Reading a binding site on a sulfur carrier protein, one change at a time

A single arginine is the only positively charged residue at this site, and it sits beside an aspartate, close to a greasy patch of phenylalanines. The target is the molybdopterin synthase sulfur carrier subunit from Planctomycetia, a small protein whose family carries sulfur on a C-terminal Gly-Gly tail. Everything said here about structure and binding is computed; none of it was measured in an assay.

Target sequence: MTGSGTVTVLFFAAARDAAGTAQLQLPVPEKVTLAQIQQQVLRHAGGLQPLQSLLLWAVNNQYALPATTVQPGDTVACFPPVSGG

Starting design, a 93-residue minibinder: SNFAEEAFSKLQRAAKDRRKLREAIREFRGEVRRLIDRLGPSLSEEVRRQLDRILRQMDDALRRIDSSDPERVADELIVQFFTLQRILQEALQ

This is the structural model for those sequences.
Amino acid sequence: MTGSGTVTVLFFAAARDAAGTAQLQLPVPEKVTLAQIQQQVLRHAGGLQPLQSLLLWAVNNQYALPATTVQPGDTVACFPPVSGG
Amino acid sequence: SNFAEEAFSKLQRAAKDRRKLREAIREFRGEVRRLIDRLGPSLSEEVRRQLDRILRQMDDALRRIDSSDPERVADELIVQFFTLQRILQEALQ
């Protein structure tokens, strides 16, 4: 895994469609919060903005909330909620 | 935990192989069923409905897997995996 200075963001399902890509590499200096990653992602993948309030996130394969710490080398997942239909 | 990461890695690797993806879906479905059996009396009605929805979505994925793009089906499974984690974190809080 490449860890130096970047965070990999993976997009799934409707989030992948809206982002227009399956993944994004973000330059991340040292420790940041997931909330900060969320804002960077929305800036880089503007197609996600209509979904912003619905998107859910994980860090290193664990469902996570905005205060979660993220550091270089981490993997972040971005995905929509499960719908009934 | 390392268990969750290993399960996720298996799903991502299986995305290009329908046989492995089908097996991963069945395994995840089995885990959800066992969870319902173990925790059933202590689960709220809403949590139980959410877990049942996961089961229905896994059954649907199995029905569609031969006629669908396996990477799209794998995306759905991965989303359900994270959804299960969210449900359990909220229920055990």
């Amino acid at each position: 895994m490449t860890g130096s200075g970047t965070v990999t963001v993976l997009f799934f399902a409707a989030a992948r469609d809206a982002a227009g890509t399956a993944q994004l590499q973000l330059p991340v200096p040292e420790k940041v919060t997931l909330a900060q990653i969320q804002q960077q992602v929305l800036r880089h993948a503007g197609g996600l903005q209509p979904l912003q309030s619905l998107l859910l996130w994980a860090v290193n394969n664990q469902y996570a909330l905005p205060a979660t710490t993220v550091q270089p080398g981490d993997t972040v997942a971005c995905f929509p909620p499960v719908s009934g239909g | 935990s390392n268990f969750a990461e290993e399960a996720f890695s298996k799903l991502q690797r299986a995305a290009k192989d329908r046989r492995k993806l089908r097996e991963a879906i069945r395994e995840f479905r089995g885990e959800v069923r066992r969870l319902i059996d173990r925790l059933g009396p202590s689960l709220s009605e809403e949590v139980r409905r959410q877990l049942d929805r996961i089961l229905r979505q896994m059954d649907d994925a199995l029905r569609r897997i031969d006629s669908s793009d396996p990477e799209r089906v794998a995306d759905e499974l991965i989303v359900q995996f994270f959804t299960l984690q969210r449900i359990l974190q909220e229920a055990l809080q």

The arginine is R16 of the target, and its neighbor is D17. Around them lie F12, A58, A77 and F79 on the strands, then the loop residues N61, Q62 and Y63, and the tail from P80 to G85. The binder covers this surface mostly with helix 4. In the starting model, binder D75 forms a salt bridge with R16, binder R72 forms one with D17, and binder F82 rests among A58, N61, A77 and F79. The starting design is the first incumbent, and each design below is compared with the incumbent of its moment.

What happens if a long, positively charged side chain on helix 4 is swapped for another, R86→K? Predicted binding is improved, and K86 is carried forward. In the model, R86 lies against Y63 of the target, while K86 touches both Y63 and L56. A plausible reason is that lysine's flexible hydrocarbon chain suits this partly greasy spot.

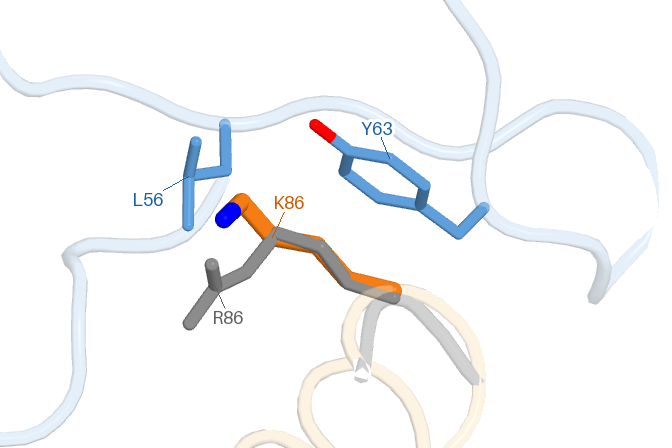
Binder change R86→K, with the old side chain in gray, the new one in orange and target residues L56 and Y63 in blue. Throughout, dashed lines are the polar contacts of just the one model drawn; the description keeps to bonds found in a majority of the models.

Next, two changes together: S1→P in the loop at the start of the binder, and T83→N on helix 4. How does the pair fare? It ranks far worse, and the incumbent stays. Position 1 makes only slight contact with Q62 either way. N83 keeps T83's contact with V82, adds P81, and gains side-chain hydrogen bonds to the backbone of P80 and V82. Binder D75 loses its packing against A13, but that is a small loss beside those gains, so the contacts do not explain the result, and the pair does not show which change is responsible.

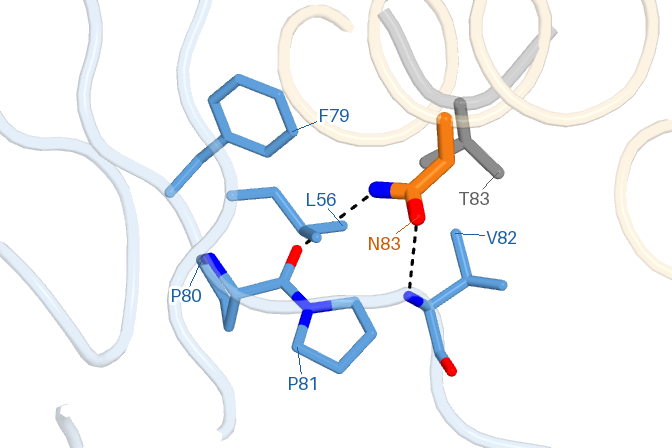
Binder change T83→N, shown with target residues L56, F79, P80, P81 and V82.

Does position 86 need a side chain at all? K86→G tests this, and the design is predicted to bind much worse, so K86 stays. Glycine gives up the contact with L56 and leaves only a trace of the one with Y63. The likely reason is simple: glycine has no side chain to cover these two residues.

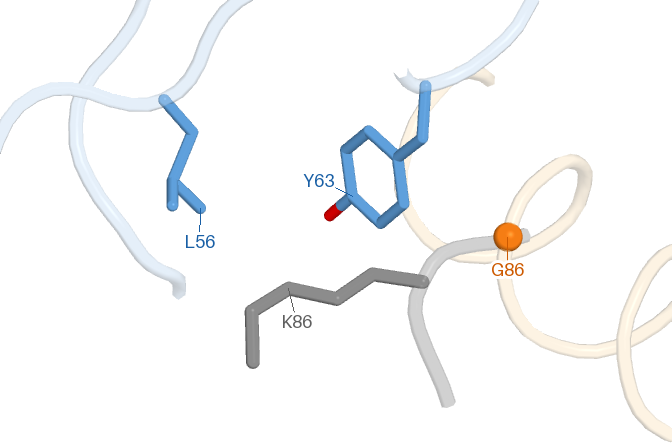
Binder change K86→G, shown with target residues L56 and Y63.

What if the large aromatic ring in the middle of helix 4 is cut back, F82→A? Predicted affinity falls sharply, and the change is dropped. F82 touches A58, N61, A77 and F79 of the target. With A82, the model offers no pose reliable enough to read contacts from. Alanine is probably too small to fill the space the ring occupies.

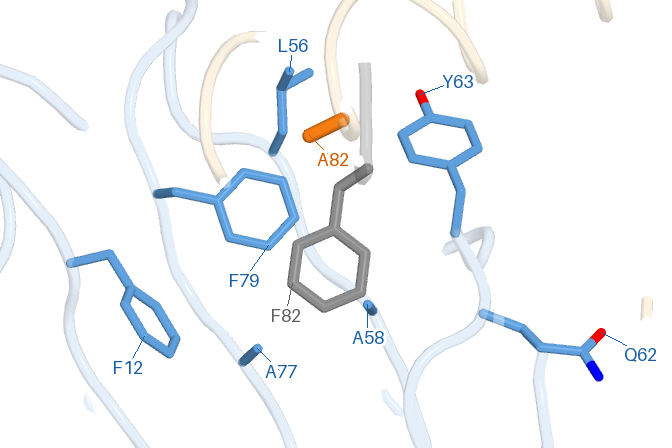
Binder change F82→A, shown with target residues F12, L56, A58, Q62, Y63, A77 and F79.

Two polar positions on helix 4 change together in the next design: D75→Y and Q85→L. Can the interface spare them? The pair ranks far worse, and neither change is kept. D75 forms the salt bridge with R16, hydrogen-bonds to the backbone of A13, and lies against F12 and A13. Q85 hydrogen-bonds to the backbone of N61 and Y63 and touches Q62. The altered design has no dependable modelled pose, so its new contacts are unknown. Tyrosine has no negative charge to offer R16, and leucine's side chain cannot hydrogen-bond, which may explain the drop, but the two effects cannot be separated.

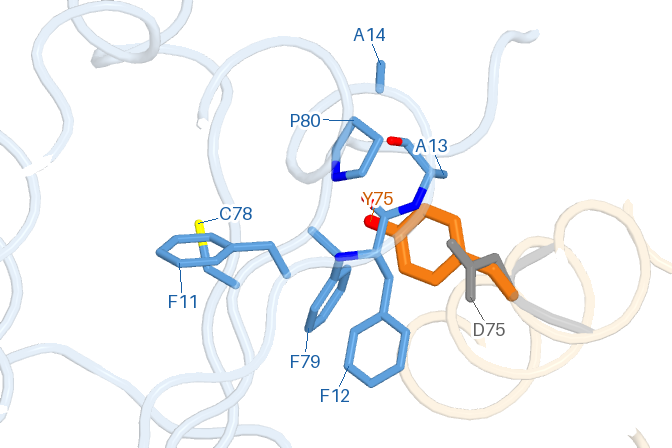
Binder change D75→Y, with the variant laid onto the earlier design's pose and target residues F11, F12, A13, A14, C78, F79 and P80.

Would a larger greasy side chain than alanine do at position 82? With F82→L, predicted binding is again greatly reduced, and F82 remains. L82 still touches A58 and F79 but loses N61 and A77. Leucine is greasy too, so the inference is that the size and flat aromatic shape of phenylalanine matter here, not greasiness alone.

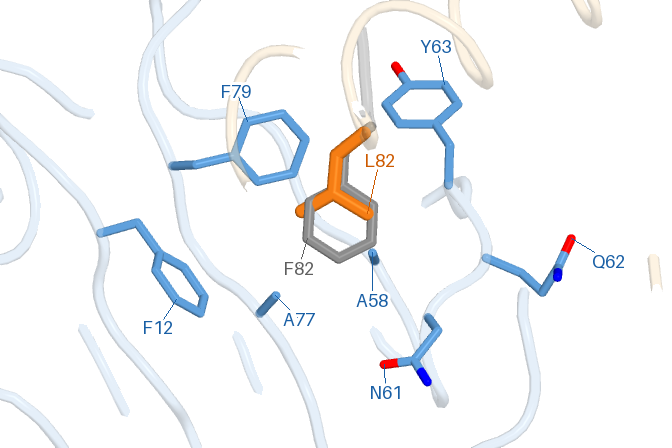
Binder change F82→L, shown with target residues F12, A58, N61, Q62, Y63, A77 and F79.

Now consider the surroundings of R16, with A15→R on helix 1 and E71→D on helix 4. Is the pair a help or a hindrance? It ranks better, and both changes join the incumbent. D71 keeps the salt bridge that E71 forms with R16, though it loses the packing against that residue. R15, where A15 had no steady contact, brings a like charge close to R16, which would normally be unfavorable. The listed contacts therefore do not account for the gain, and it cannot be assigned to either change.

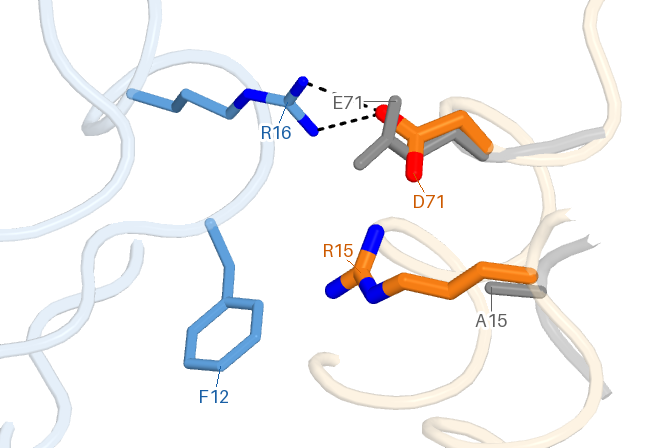
Binder changes E71→D and A15→R, shown with target residues F12 and R16.

What does a charged residue on helix 1 contribute when it has no steady partner on the target? E5→V leaves predicted binding unchanged, and the incumbent stays as it is. Neither E5 nor V5 makes a steady contact with the target, which fits the flat result.

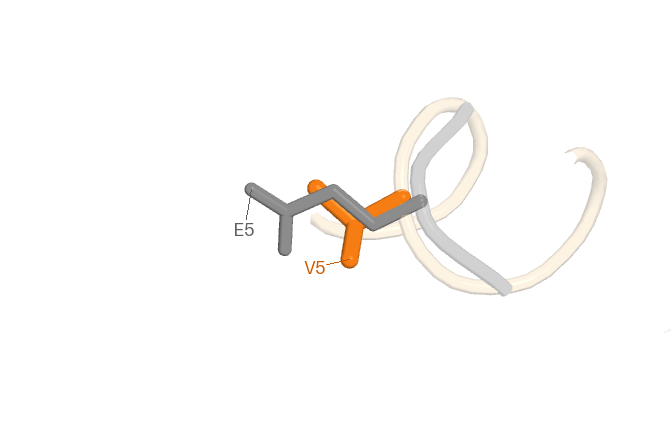
Binder change E5→V, with no target residue close enough to be drawn.

And if a charge is reversed on helix 2, as in R26→E? The design ranks about level with the incumbent, which is kept. Neither side chain holds a steady contact with the target, so even a full swap from positive to negative appears to matter little here.

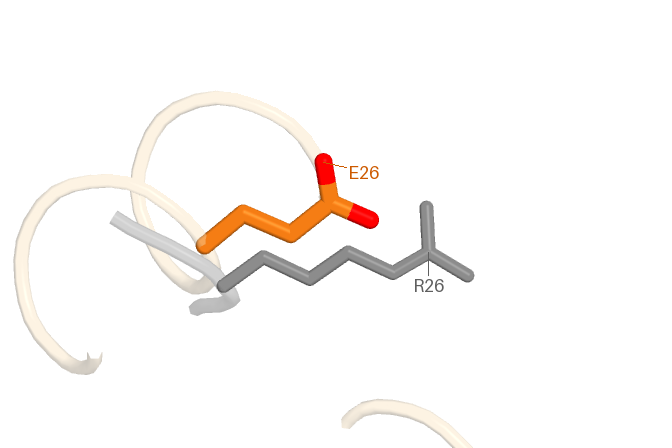
Binder change R26→E, with no target residue close enough to be drawn.

Three changes come next: F8→L and A14→G on helix 1, and Q57→R on helix 3. What do they do together? Predicted affinity rises, and all three are carried forward. L8 keeps the contact with N61 but loses the one with F12. Position 14 has no steady contact before or after. Q57 has no steady contact in the incumbent, whereas R57 rests on V82 and hydrogen-bonds to the backbone of S83 and G84. Arginine's long, polar side chain may suit this tail, but the set as a whole earned the gain.

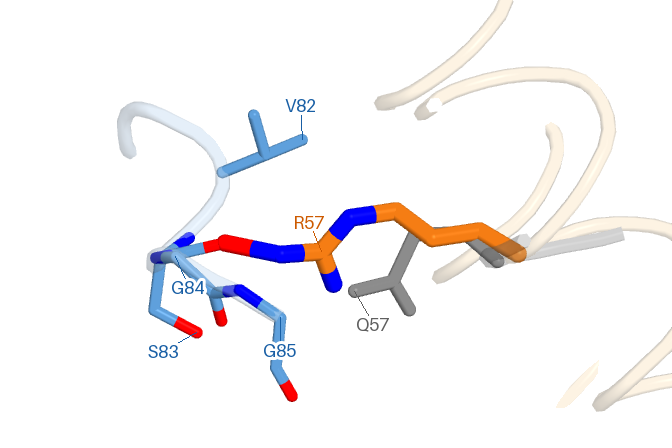
Binder change Q57→R, shown with target residues V82, S83, G84 and G85.

With those changes in place, can leucine now serve at position 82? F82→L returns, paired with Q89→A near the end of helix 4. The design is predicted to bind worse, and both changes are dropped. L82 touches F12 and F79 but gives up A58, N61 and A77. A89 loses Q89's contact with Y63 and its hydrogen bond to that residue's backbone, and Q85 loses its hydrogen bonds to the backbone of N61 and Y63. Both new side chains are smaller, which may leave the surface less well covered, but this pair does not apportion the loss.

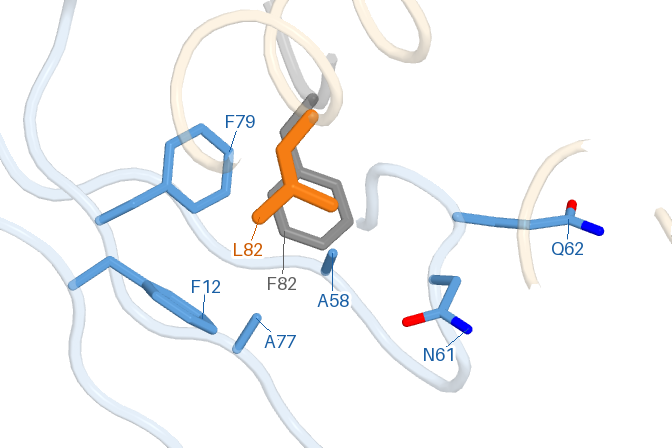
Binder change F82→L, shown with target residues F12, A58, N61, Q62, A77 and F79.

Can asparagine next door make up for leucine? The design combines F82→L with T83→N. It ranks worse, and the incumbent holds. N83 touches F79, P81 and V82 and hydrogen-bonds to the backbone of P80 and V82. L82 reaches only F12 and F79, and Q85 loses its hydrogen bond to the backbone of Y63. The added polar contacts evidently do not offset the predicted cost of the pair, perhaps because they do not replace the lost aromatic ring.

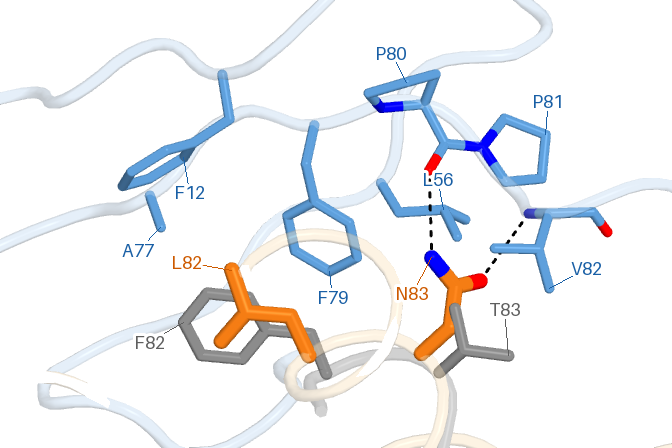
Binder changes F82→L and T83→N, shown with target residues F12, L56, A77, F79, P80, P81 and V82.

Is phenylalanine better than leucine at position 8? L8→F is tried with E5→V, both on helix 1. Predicted binding is unchanged, and L8 and E5 stay. F8 regains F12 while keeping N61, and V5 loses only a faint contact with N61. Both residues at position 8 are greasy, and either seems able to cover N61.

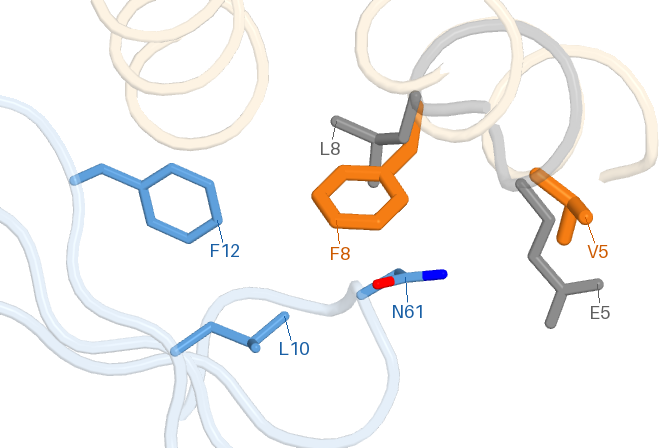
Binder changes L8→F and E5→V, shown with target residues L10, F12 and N61.

What does F82→L do by itself in this incumbent? Predicted affinity falls, and F82 is kept. L82 touches F12 and F79 but loses A58, N61 and A77, while Q85 loses its hydrogen bonds to the backbone of N61 and Y63. With no other change present, the drop belongs to leucine, which again seems a poor stand-in for the larger ring.

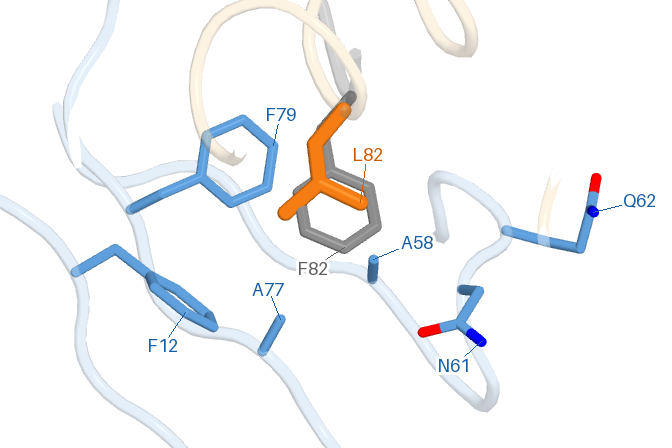
Binder change F82→L, shown with target residues F12, A58, N61, Q62, A77 and F79.

Could a short polar side chain replace the lysine, K86→N? The design ranks far worse, and K86 stays. N86 still touches Y63 but no longer L56, and Q85 loses its hydrogen bond to the backbone of Y63, although F82 gains F12. Asparagine is probably too short and too polar to cover L56 as lysine does.

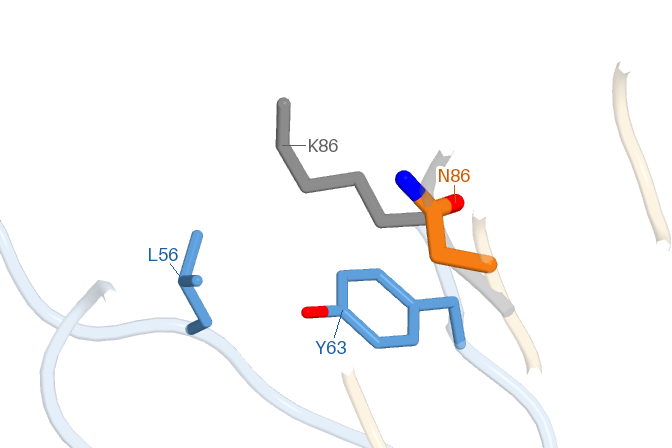
Binder change K86→N, shown with target residues L56 and Y63.

Does a phenylalanine at position 8 rescue the leucine and asparagine pair? L8→F, F82→L and T83→N are made together. Predicted binding is reduced, and none is adopted. F8 adds F12, and N83 has its hydrogen bonds to the backbone of P80 and V82, but L82 is left with F79 alone. Ring contact gained at position 8 seems not to replace the ring at position 82.

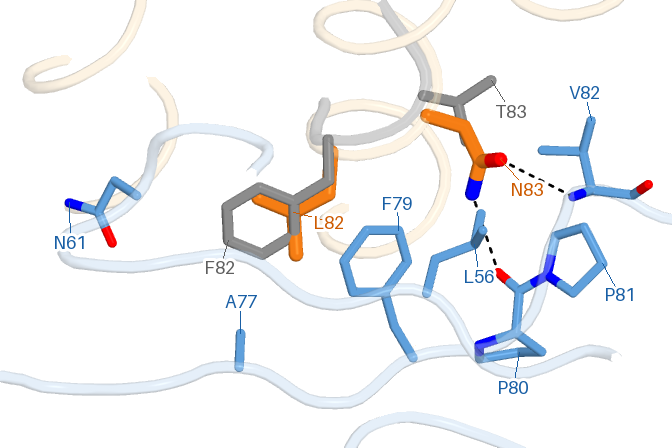
Binder changes F82→L and T83→N, shown with target residues L56, N61, A77, F79, P80, P81 and V82.

Finally, what of L8→F with E46→D on helix 3? The design ranks about the same, and the incumbent stands. F8 again adds F12 to N61, while position 46 has no steady contact with either residue. The extra aromatic contact brings no visible benefit, and the contacts do not say why.

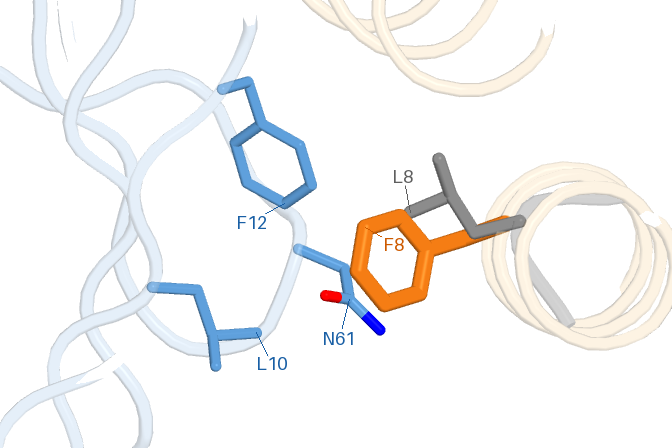
Binder change L8→F, shown with target residues L10, F12 and N61.

The overall best is therefore the design that took up F8→L, A14→G and Q57→R on top of R86→K, A15→R and E71→D. It ranks far better than the starting design, and its modelled interface is confident.

Final design: SNFAEEALSKLQRGRKDRRKLREAIREFRGEVRRLIDRLGPSLSEEVRRQLDRILRRMDDALRRIDSSDPDRVADELIVQFFTLQKILQEALQ

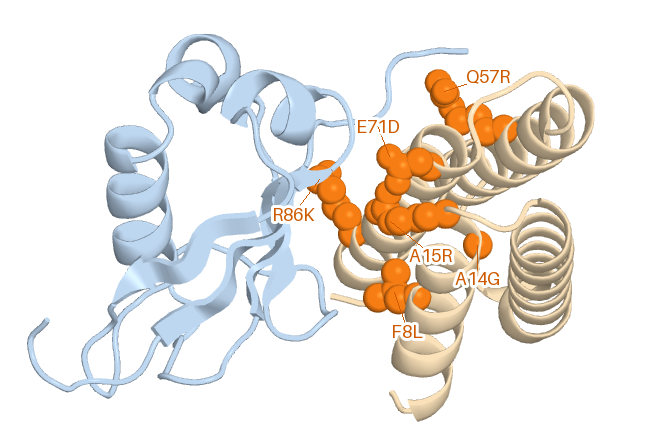
The whole final complex, with the target in pale blue, the binder in pale orange and the side chains that differ from the start as orange spheres.

What does this target want from a binder? The predictions favor a helix that sets a phenylalanine at position 82 against A58, N61, A77 and F79. Alanine and leucine both rank worse there when tried alone. They also favor lysine at position 86, long enough to cover L56 and Y63; arginine ranks behind it, and glycine and asparagine fall far behind.

Around R16, the predictions favor negative charge. D75 and D71 both form salt bridges with it, and Q85 holds the backbone of N61 and Y63. Replacing D75 and Q85 with uncharged tyrosine and greasy leucine is best avoided, though they were only tested together. R72 pairs with D17 and was never varied. Why R15 is tolerated so near R16 remains open.

Toward the tail, R57 is a promising partner for V82, S83 and G84, but its gain came with other changes. T83 is the safer choice beside it, since asparagine appeared only in combinations that ranked worse, despite its added hydrogen bonds. Position 8 seems to accept leucine or phenylalanine. Q89 touches Y63, but its own worth was never isolated. Positions 5 and 26, which lack firm contacts, appear free to vary. The broader lesson is to protect the large ring and the long lysine first, and not to assume that extra contacts mean better predicted binding.